The target is a bacterial gamma-glutamylcyclotransferase.

Target sequence: MAAHLFVYGSLRDPAVQRGLFGRAVEGTPDALPGYRLGEVTITDAAAIAASGTAGHRILRRSDEPQARVEGLVLHLTDAELATADDYEVDDYARIAVTLESGNEAFVYAAAGETH

Starting minibinder sequence: MSRSFRGLSRREYREEVKSALRDAAYFARNPFRVTLRELEELYERVEGIREPAIKGLLLDLINFLRGMIEEGKPFSQPYNYYLKKRIEAALARL

The predicted pose of the binder on its target:
């Protein structure tokens, strides 16, 4: 069974894909409406102050009418999807979404930022 | 307050090493929730670890996360994952 995973961070990098999956995965460009990239903000003030250069961005819901995140859709096996779950930190949850193209896919979004 | 853990039995020492590895793996899974105090506490425990490979690995994670928090260095998810997998492998050998 193939799984569709919308990626917007390091999983787009073929070198990361080769390290995780043993292959580069051709991605199809797409976009996710209703979300924006936000900063991770639970850590102390030093991490917040440096976020512009060192911050890690996380997918968050947005009510802005034009909010969207561009990325790639990867077609993964179930085993490859399980590896992607292991790669992502626990701050993310994998959820199902409908992309701008109308395609259904999984995406990693901030835990508690479900829809 | 010896970092050699001389008061511990062999079994107690091994359990302390396992506990440090488990805590480090948890930090690698939750890198944006880790505090400087938690990293300092782990560092003090790591100083007592006698196995150079395990000590070095745990210090690598501590220094990586401190650099992010104190110096604003970029978080590298591939490097974080690399360290996590090595920590898990070390734990599995004990």
């Amino acid at each position: 069974m193939a799984a569709h995973l919308f990626v917007y961070g390091s999983l787009r990098d073929p070198a990361v894909q080769r390290g995780l999956f043993g292959r580069a995965v051709e991605g199809t460009p797409d976009a996710l409406p209703g979300y924006r990239l936000g900063e991770v903000t639970i850590t102390d003030a030093a991490a917040i102050a440096a976020s512009g250069t060192a911050g890690h961005r996380i997918l968050r819901r947005s009510d802005e009418p034009q909010a969207r995140v561009e990325g790639l859709v990867l077609h993964l096996t179930d085993a490859e999807l399980a590896t992607a779950d292991d790669y992502e930190v626990d701050d993310y949850a994998r959820i199902a979404v409908t992309l701008e193209s109308g395609n259904e896919a999984f995406v990693y979004a901030a835990a508690g930022e479900t829809h | 307050m010896s970092r050699s853990f001389r008061g511990l039995s062999r079994r107690e020492y091994r359990e302390e090493v396992k506990s440090a590895l488990r805590d480090a793996a948890y930090f690698a899974r939750n890198p944006f929730r880790v505090t400087l105090r938690e990293l300092e506490e782990l560092y003090e425990r790591v100083e007592g670890i006698r196995e150079p490979a395990i000590k070095g690995l745990l210090l690598d994670l501590i220094n990586f996360l401190r650099g992010m928090i104190e110096e604003g260095k970029p978080f590298s998810q591939p490097y974080n994952y690399y360290l996590k997998k090595r920590i898990e492998a070390a734990l599995a050998r004990l």

All structures and binding changes here are computed predictions, not laboratory measurements.

Round 1 makes the binder mutations F32→N and Q77→R. F32, in a loop, packs against target V40, H56, V89 and D91, while Q77, in helix 4, hydrogen-bonds to target E88 and the backbone of Y87. Following these mutations, the complex shows greatly impaired predicted binding. The variant cannot be placed reliably, so its contacts are unknown, though losing the aromatic ring is a plausible cost. The starting sequence remains the working design, on which each round builds.

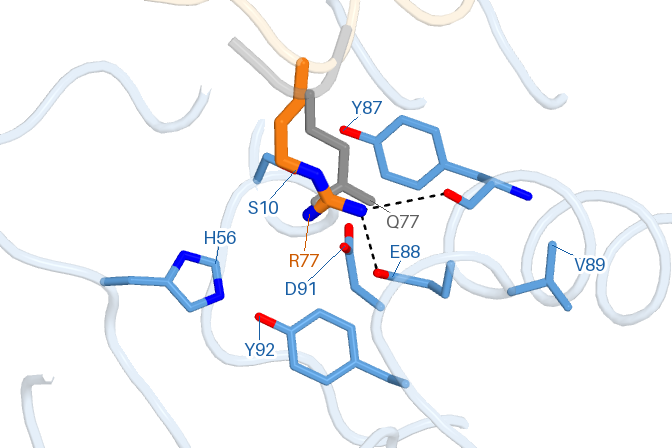
Q77→R, with the old side chain in gray, the new one in orange, and target residues including H56, Y87 and E88 in blue. Throughout, dashed lines are the polar contacts of just the one model drawn; the text counts only contacts that most of the models share.

Round 2 tries R29→Q and G72→K. R29, in helix 1, holds target D90 through a salt bridge and a backbone hydrogen bond; loop residue G72 has no lasting contact. Against the working design, predicted binding is a tie, and neither mutation is kept. Q29 preserves the backbone bond and adds hydrogen bonds to target D90 and E88, while K72 reaches target S51. These and other new contacts may offset the missing salt bridge.

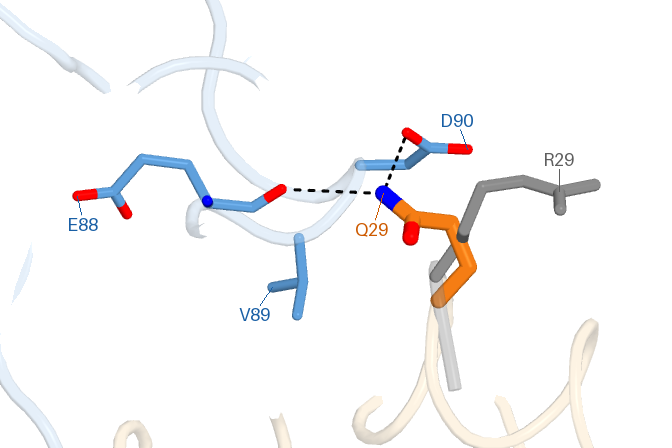
R29→Q beside target E88, V89 and D90.

Round 3 pairs R33→Y with K84→R. Loop residue R33 forms a salt bridge with target D91, as K84 in helix 4 does with target D86. Predicted affinity declines from the working design, which stands. R84 retains the bonds to D86, but Y33 only rests against D91, and the binder shifts. The lost charge at 33 seems the likelier cause.

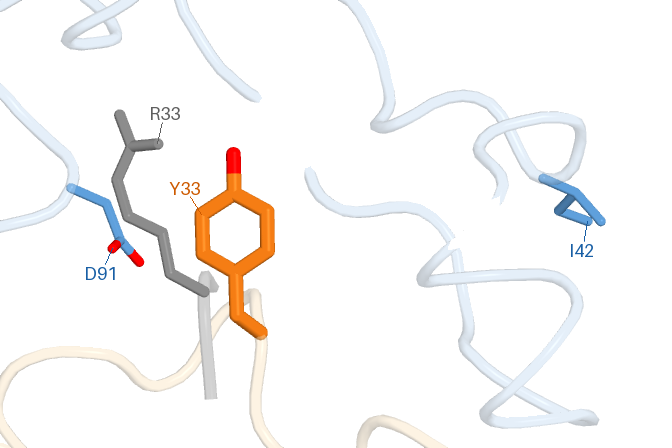
R33→Y near target I42 and D91.

Round 4 introduces F75→L and K85→I. Loop residue F75 lies against target H56, and K85 in helix 4 pairs with target D86. As a result of these mutations, much of the predicted affinity is lost, and both are dropped. No dependable binding arrangement emerges. Losing either the ring or the charge could be responsible.

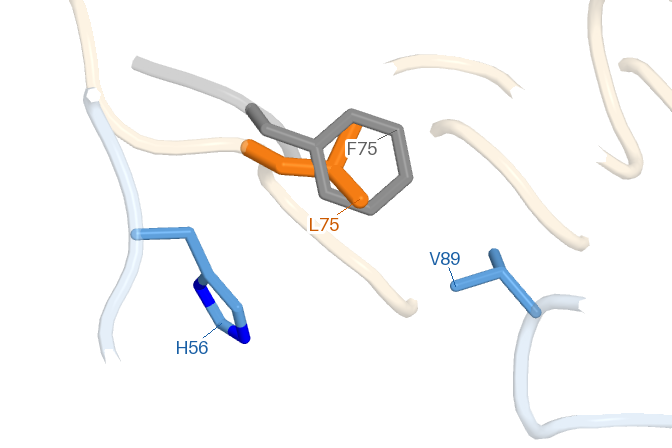
F75→L beside target H56 and V89.

Round 5 combines I69→L, at a helix 3 position that grazes target A47, with F75→R, at the contact with target H56. For this variant, the computed strength of binding shrinks sharply, so the working design stays. Its placement is uncertain, but arginine may be a poor substitute for a hydrophobic ring here.

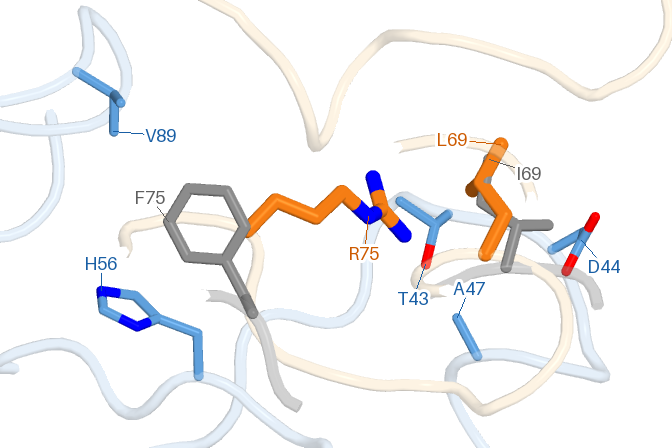
I69→L and F75→R laid onto the earlier design's pose, near target D44, A47 and H56.

Round 6 changes helix 4 with Q77→I and Y81→L. Q77 hydrogen-bonds to target Y87 and E88; Y81 packs against target L20, D86 and Y87 and hydrogen-bonds to D86. Under these mutations, predicted binding is far worse, and they are discarded. There is no trustworthy pose to inspect, although the shorter, branched side chains may fail to reach their partners.

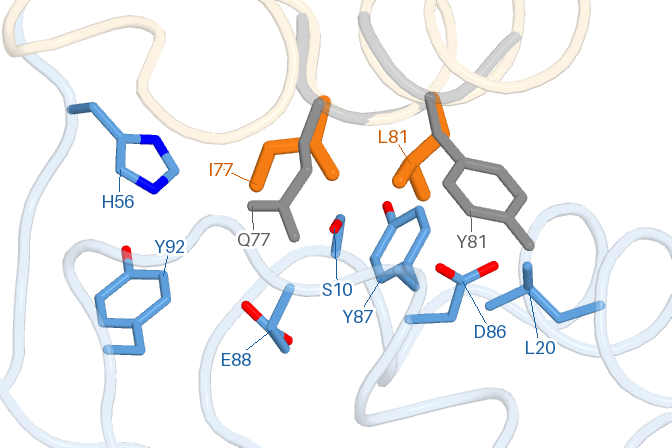
Q77→I and Y81→L laid onto the earlier design's pose, near target L20, D86 and Y87.

Round 7 tries F75→L with N80→D. F75 contacts target H56, while N80 in helix 4 only brushes target V89. The complex shows severely impaired predicted binding, and the pair is rejected. Again the binder has no clear placement. Every replacement of F75 has now accompanied a large loss, which suggests its ring matters, though none was tested alone.

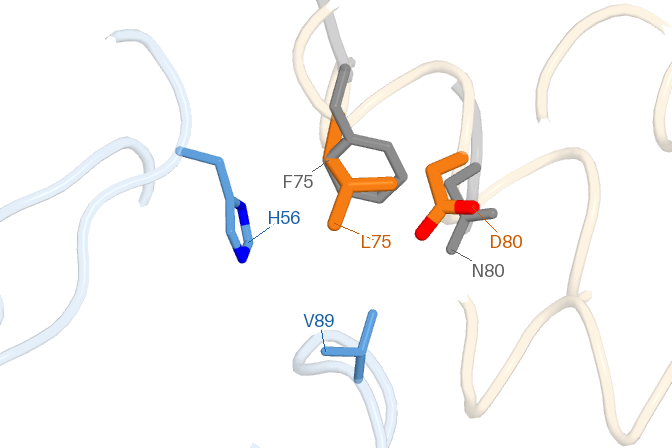
F75→L and N80→D with target H56 and V89.

Round 8 makes R33→K and Q77→M, altering the salt bridge to target D91 and the polar contacts with target Y87 and E88. In predicted binding, the advantage goes to the variant, which becomes the working design. M77 nestles among target H56, Y87, V89 and Y92, whereas K33 only skims target T43 and D91. Binder F32 and F75 also gain contacts with target A54. Flexible, nonpolar methionine probably suits this largely aromatic pocket better than an amide does, but its effect cannot be separated from that of K33.

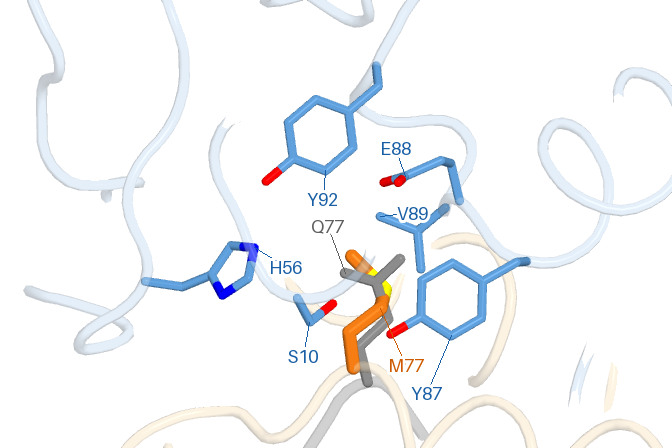
Q77→M among target H56, Y87, V89 and Y92.

Round 9 tests F32→M and P78→F. F32 sits against target V40, A54, H56 and D91, and P78 in helix 4 lightly meets target S10, V16 and Y87. Predicted affinity falls far below that of the working design, which is retained. F78 packs against target V16, L20 and Y87, but M32 leaves V40 and A54, and binder M77 loses target H56 and Y92. The new packing seems to come at the expense of the existing fit.

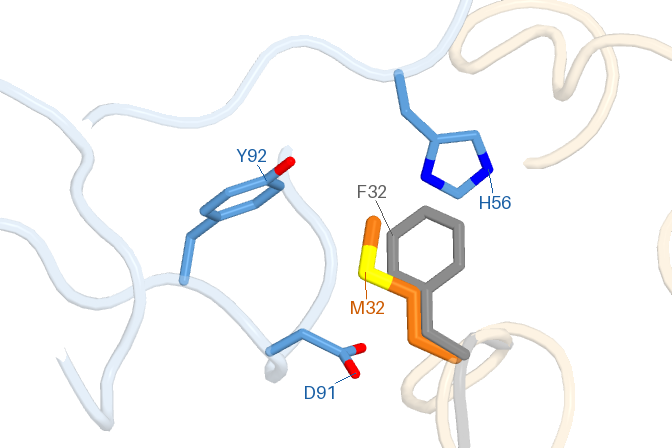
F32→M near target H56, D91 and Y92, with the old binder laid onto the new pose.

Round 10 brings E70→R and M77→W. E70 in helix 3 has no persistent partner, while M77 occupies the target's aromatic pocket. As a result, a great deal of modelled affinity is lost, and neither is kept. R70 finds no partner either. W77 still touches target Y87, V89 and Y92 but not H56, and binder F32 and F75 lose contacts with target A54. Tryptophan may be too bulky to let these loops settle.

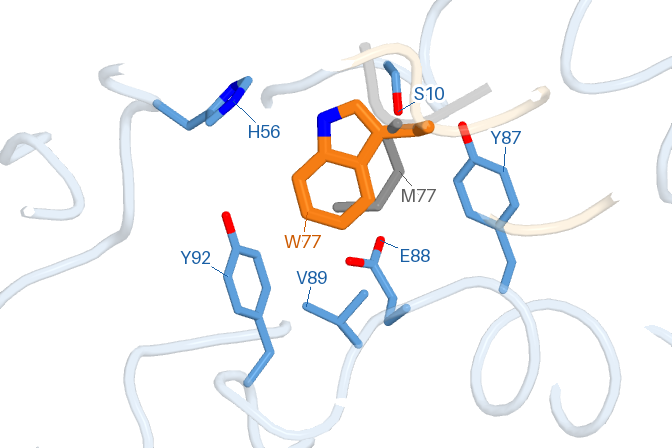
M77→W among target H56, Y87, V89 and Y92.

Round 11 makes P31→R and M68→Q. Loop residue P31 rests on target V89, and M68 in helix 3 on target A54. The expected strength of binding shrinks greatly, leaving the working design unchanged. R31 hydrogen-bonds to target H56 and D91, but the binder moves, Q68 merely grazes H56, and contacts with target A47 and A54 disappear. The added polar bonds apparently do not repay the lost nonpolar packing.

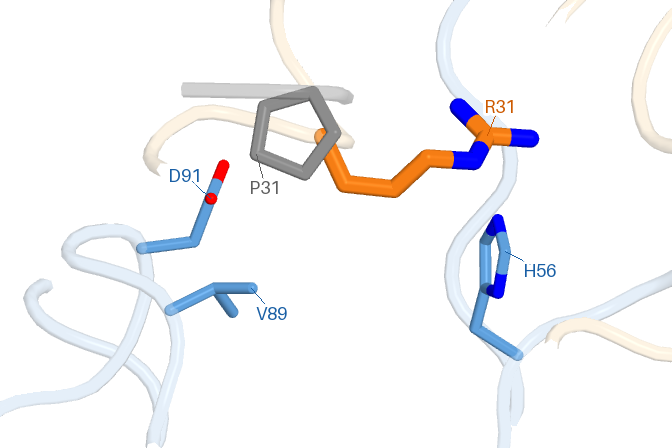
P31→R near target H56, V89 and D91.

Round 12 introduces L61→F and N63→R, both at helix 3 positions without steady target contacts. Under these mutations, predicted binding is better, and both join the working design. Neither new side chain engages the target, so their contacts do not explain the gain. An effect on the binder's own fold is possible.

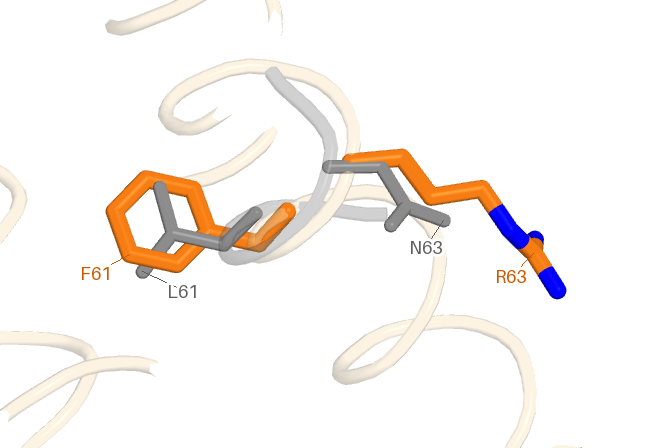
L61→F and N63→R, with no target residue close enough to draw.

Round 13 pairs E70→Q with N80→E. E70 now lies at the fringe of target I48, A49 and A50, and N80 at the edge of target V89. Following these mutations, predicted binding is heavily impaired, and they are set aside. No reliable pose is available to explain it. As in round 7, an acid at 80 might be unwelcome near the target's acidic loop.

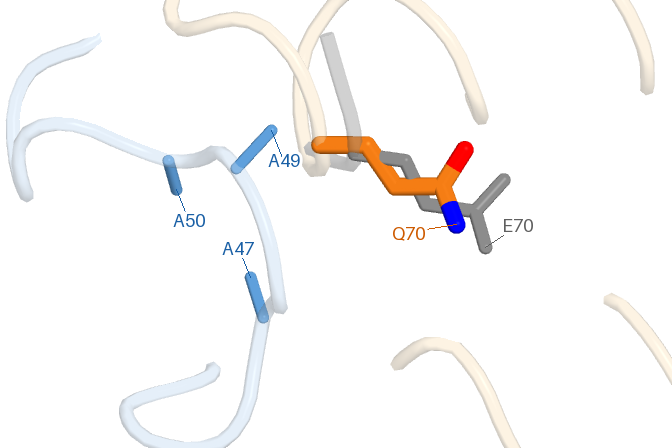
E70→Q laid onto the earlier design's pose, near target A47, A49 and A50.

Round 14 tries F32→N and M77→R. F32 packs against target V40, A54, V89 and D91, and its backbone now bonds to target T43; M77 fills the aromatic pocket. The predicted advantage goes to the working design by a wide margin. In a shifted pose, N32 hydrogen-bonds to D91 and R77 forms a salt bridge with target E88, but much of the packing is gone. Both sites appear to favor hydrophobic side chains even with polar partners nearby.

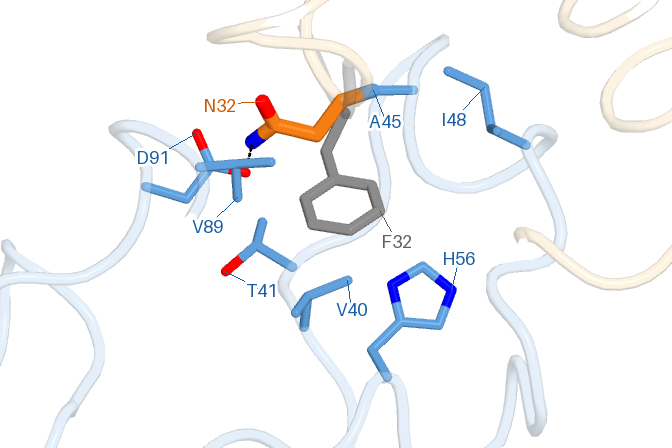
F32→N near target V40, H56, V89 and D91.

Round 15 makes N30→R and Y79→Q. Loop residue N30 just reaches target D90, and Y79 in helix 4 has no stable contact. Predicted affinity improves over the working design, and both mutations carry forward. R30 still only brushes D90, and Q79 gains no partner, so direct contacts offer no explanation. Longer-range attraction between arginine and the target's acidic loop may contribute.

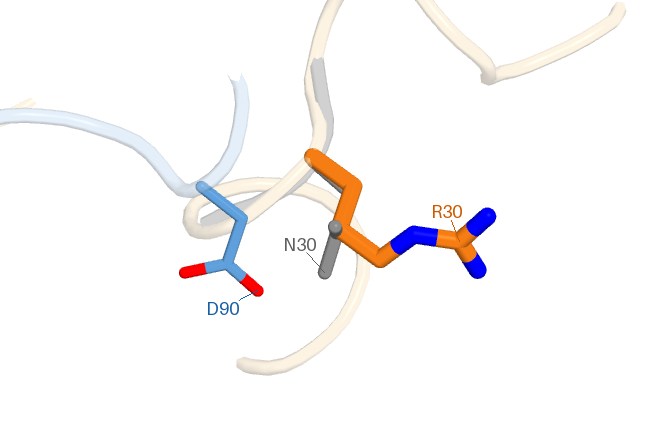
N30→R beside target D90.

Round 16 combines G72→H and K84→Y. G72 sits just within reach of target A49, while K84 bonds to both the side chain and backbone of target D86. Predicted affinity is lost to a large degree, and the pair is dropped. H72 leans on target I48, Y84 has no lasting contact, and the binder shifts. Releasing D86 is a likely cost, though the larger residue at 72 may add to it.

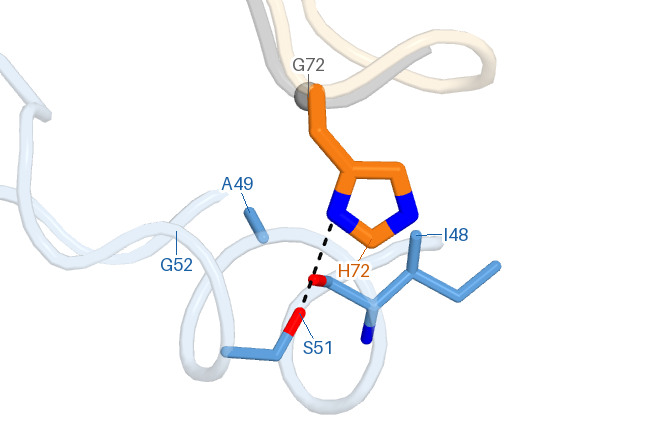
G72→H near target I48, A49, S51 and G52.

Round 17 tests E70→V and G72→M. Both original residues lightly touch target A49, and E70 also skims target I48. For this variant, predicted binding weakens greatly, so the working design holds. M72 meets target A50 and V70 has no steady partner, while binder M68, M77 and P78 lose target A54, Y92 and S10, respectively. Changes at this edge may unsettle packing across the interface.

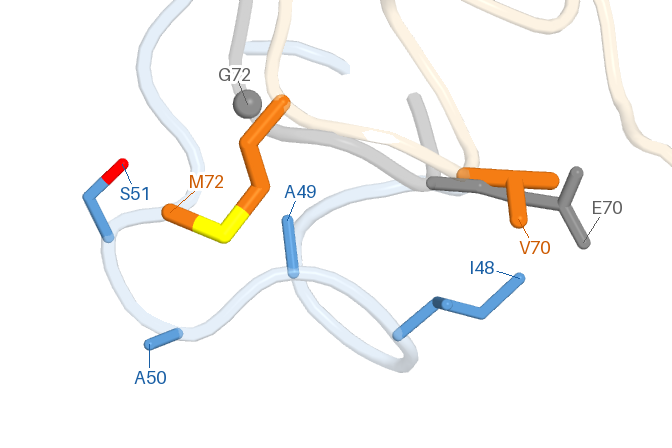
G72→M and E70→V beside target I48, A49, A50 and S51.

Round 18 pairs F32→N with E70→G. F32 covers target V40, A54, H56 and D91, and E70 borders target I48 and A49. Under these mutations, computed binding is far worse, and neither is adopted. N32 hydrogen-bonds to target T41, T43 and D91 but no longer packs against A54 or H56. G70 makes no stable contact, and binder F75 also loses A54. Hydrogen bonds again seem unable to replace the ring, though glycine may also loosen helix 3.

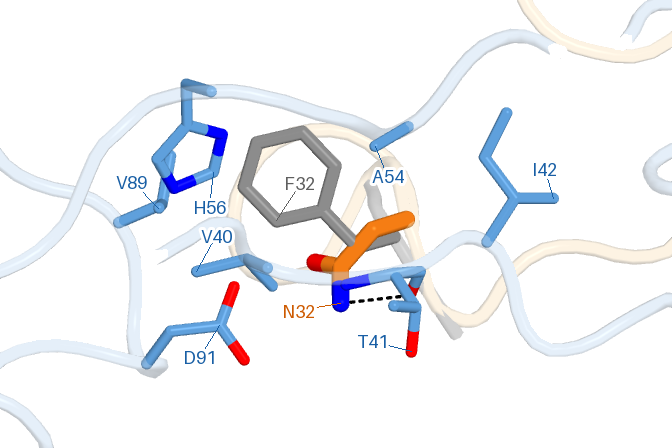
F32→N near target V40, T41, A54, H56 and D91.

The best design overall is the working design from round 15, which is predicted to bind far better than the start. It carries N30→R, R33→K, L61→F, N63→R, Q77→M and Y79→Q.

Final sequence: MSRSFRGLSRREYREEVKSALRDAAYFARRPFKVTLRELEELYERVEGIREPAIKGLLLDFIRFLRGMIEEGKPFSMPQNYYLKKRIEAALARL

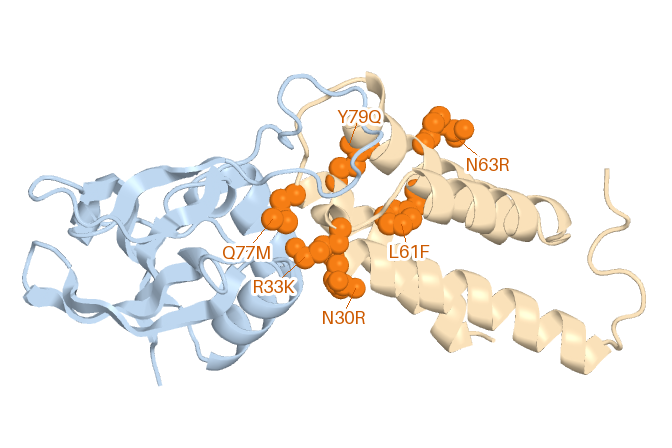
The whole final complex, with the target in pale blue, the binder in pale orange, and side chains that differ from the start as orange spheres.

For this target, the predictions favor a hydrophobic center bordered by positive charges, although the paired mutations make each position's role an inference. The center calls for aromatic rings at binder 32 and 75, against target A54 and H56, and a flexible nonpolar side chain such as methionine at 77, among target H56, Y87, V89 and Y92. Binder P31, M68, I69, P78 and Y81 extend this packing, and backbone hydrogen bonds secure target T43, D44, I48, A49 and A54. Around the center, the favored design pairs basic residues at binder 29 with target D90, at 33 with target D91, and at 84 and 85 with target D86. The charge at 29 appears replaceable by a hydrogen-bonding amide.

The predictions disfavor replacing the rings at binder 32 and 75, placing arginine, isoleucine or tryptophan at 77, adding an acid at 80, or removing the charges at 33, 84 and 85. They also favor leaving binder E70 alone, since every variant that changes it fares much worse despite its faint contacts. Above all, they favor preserving the central packing over gaining a new hydrogen bond or salt bridge at its expense.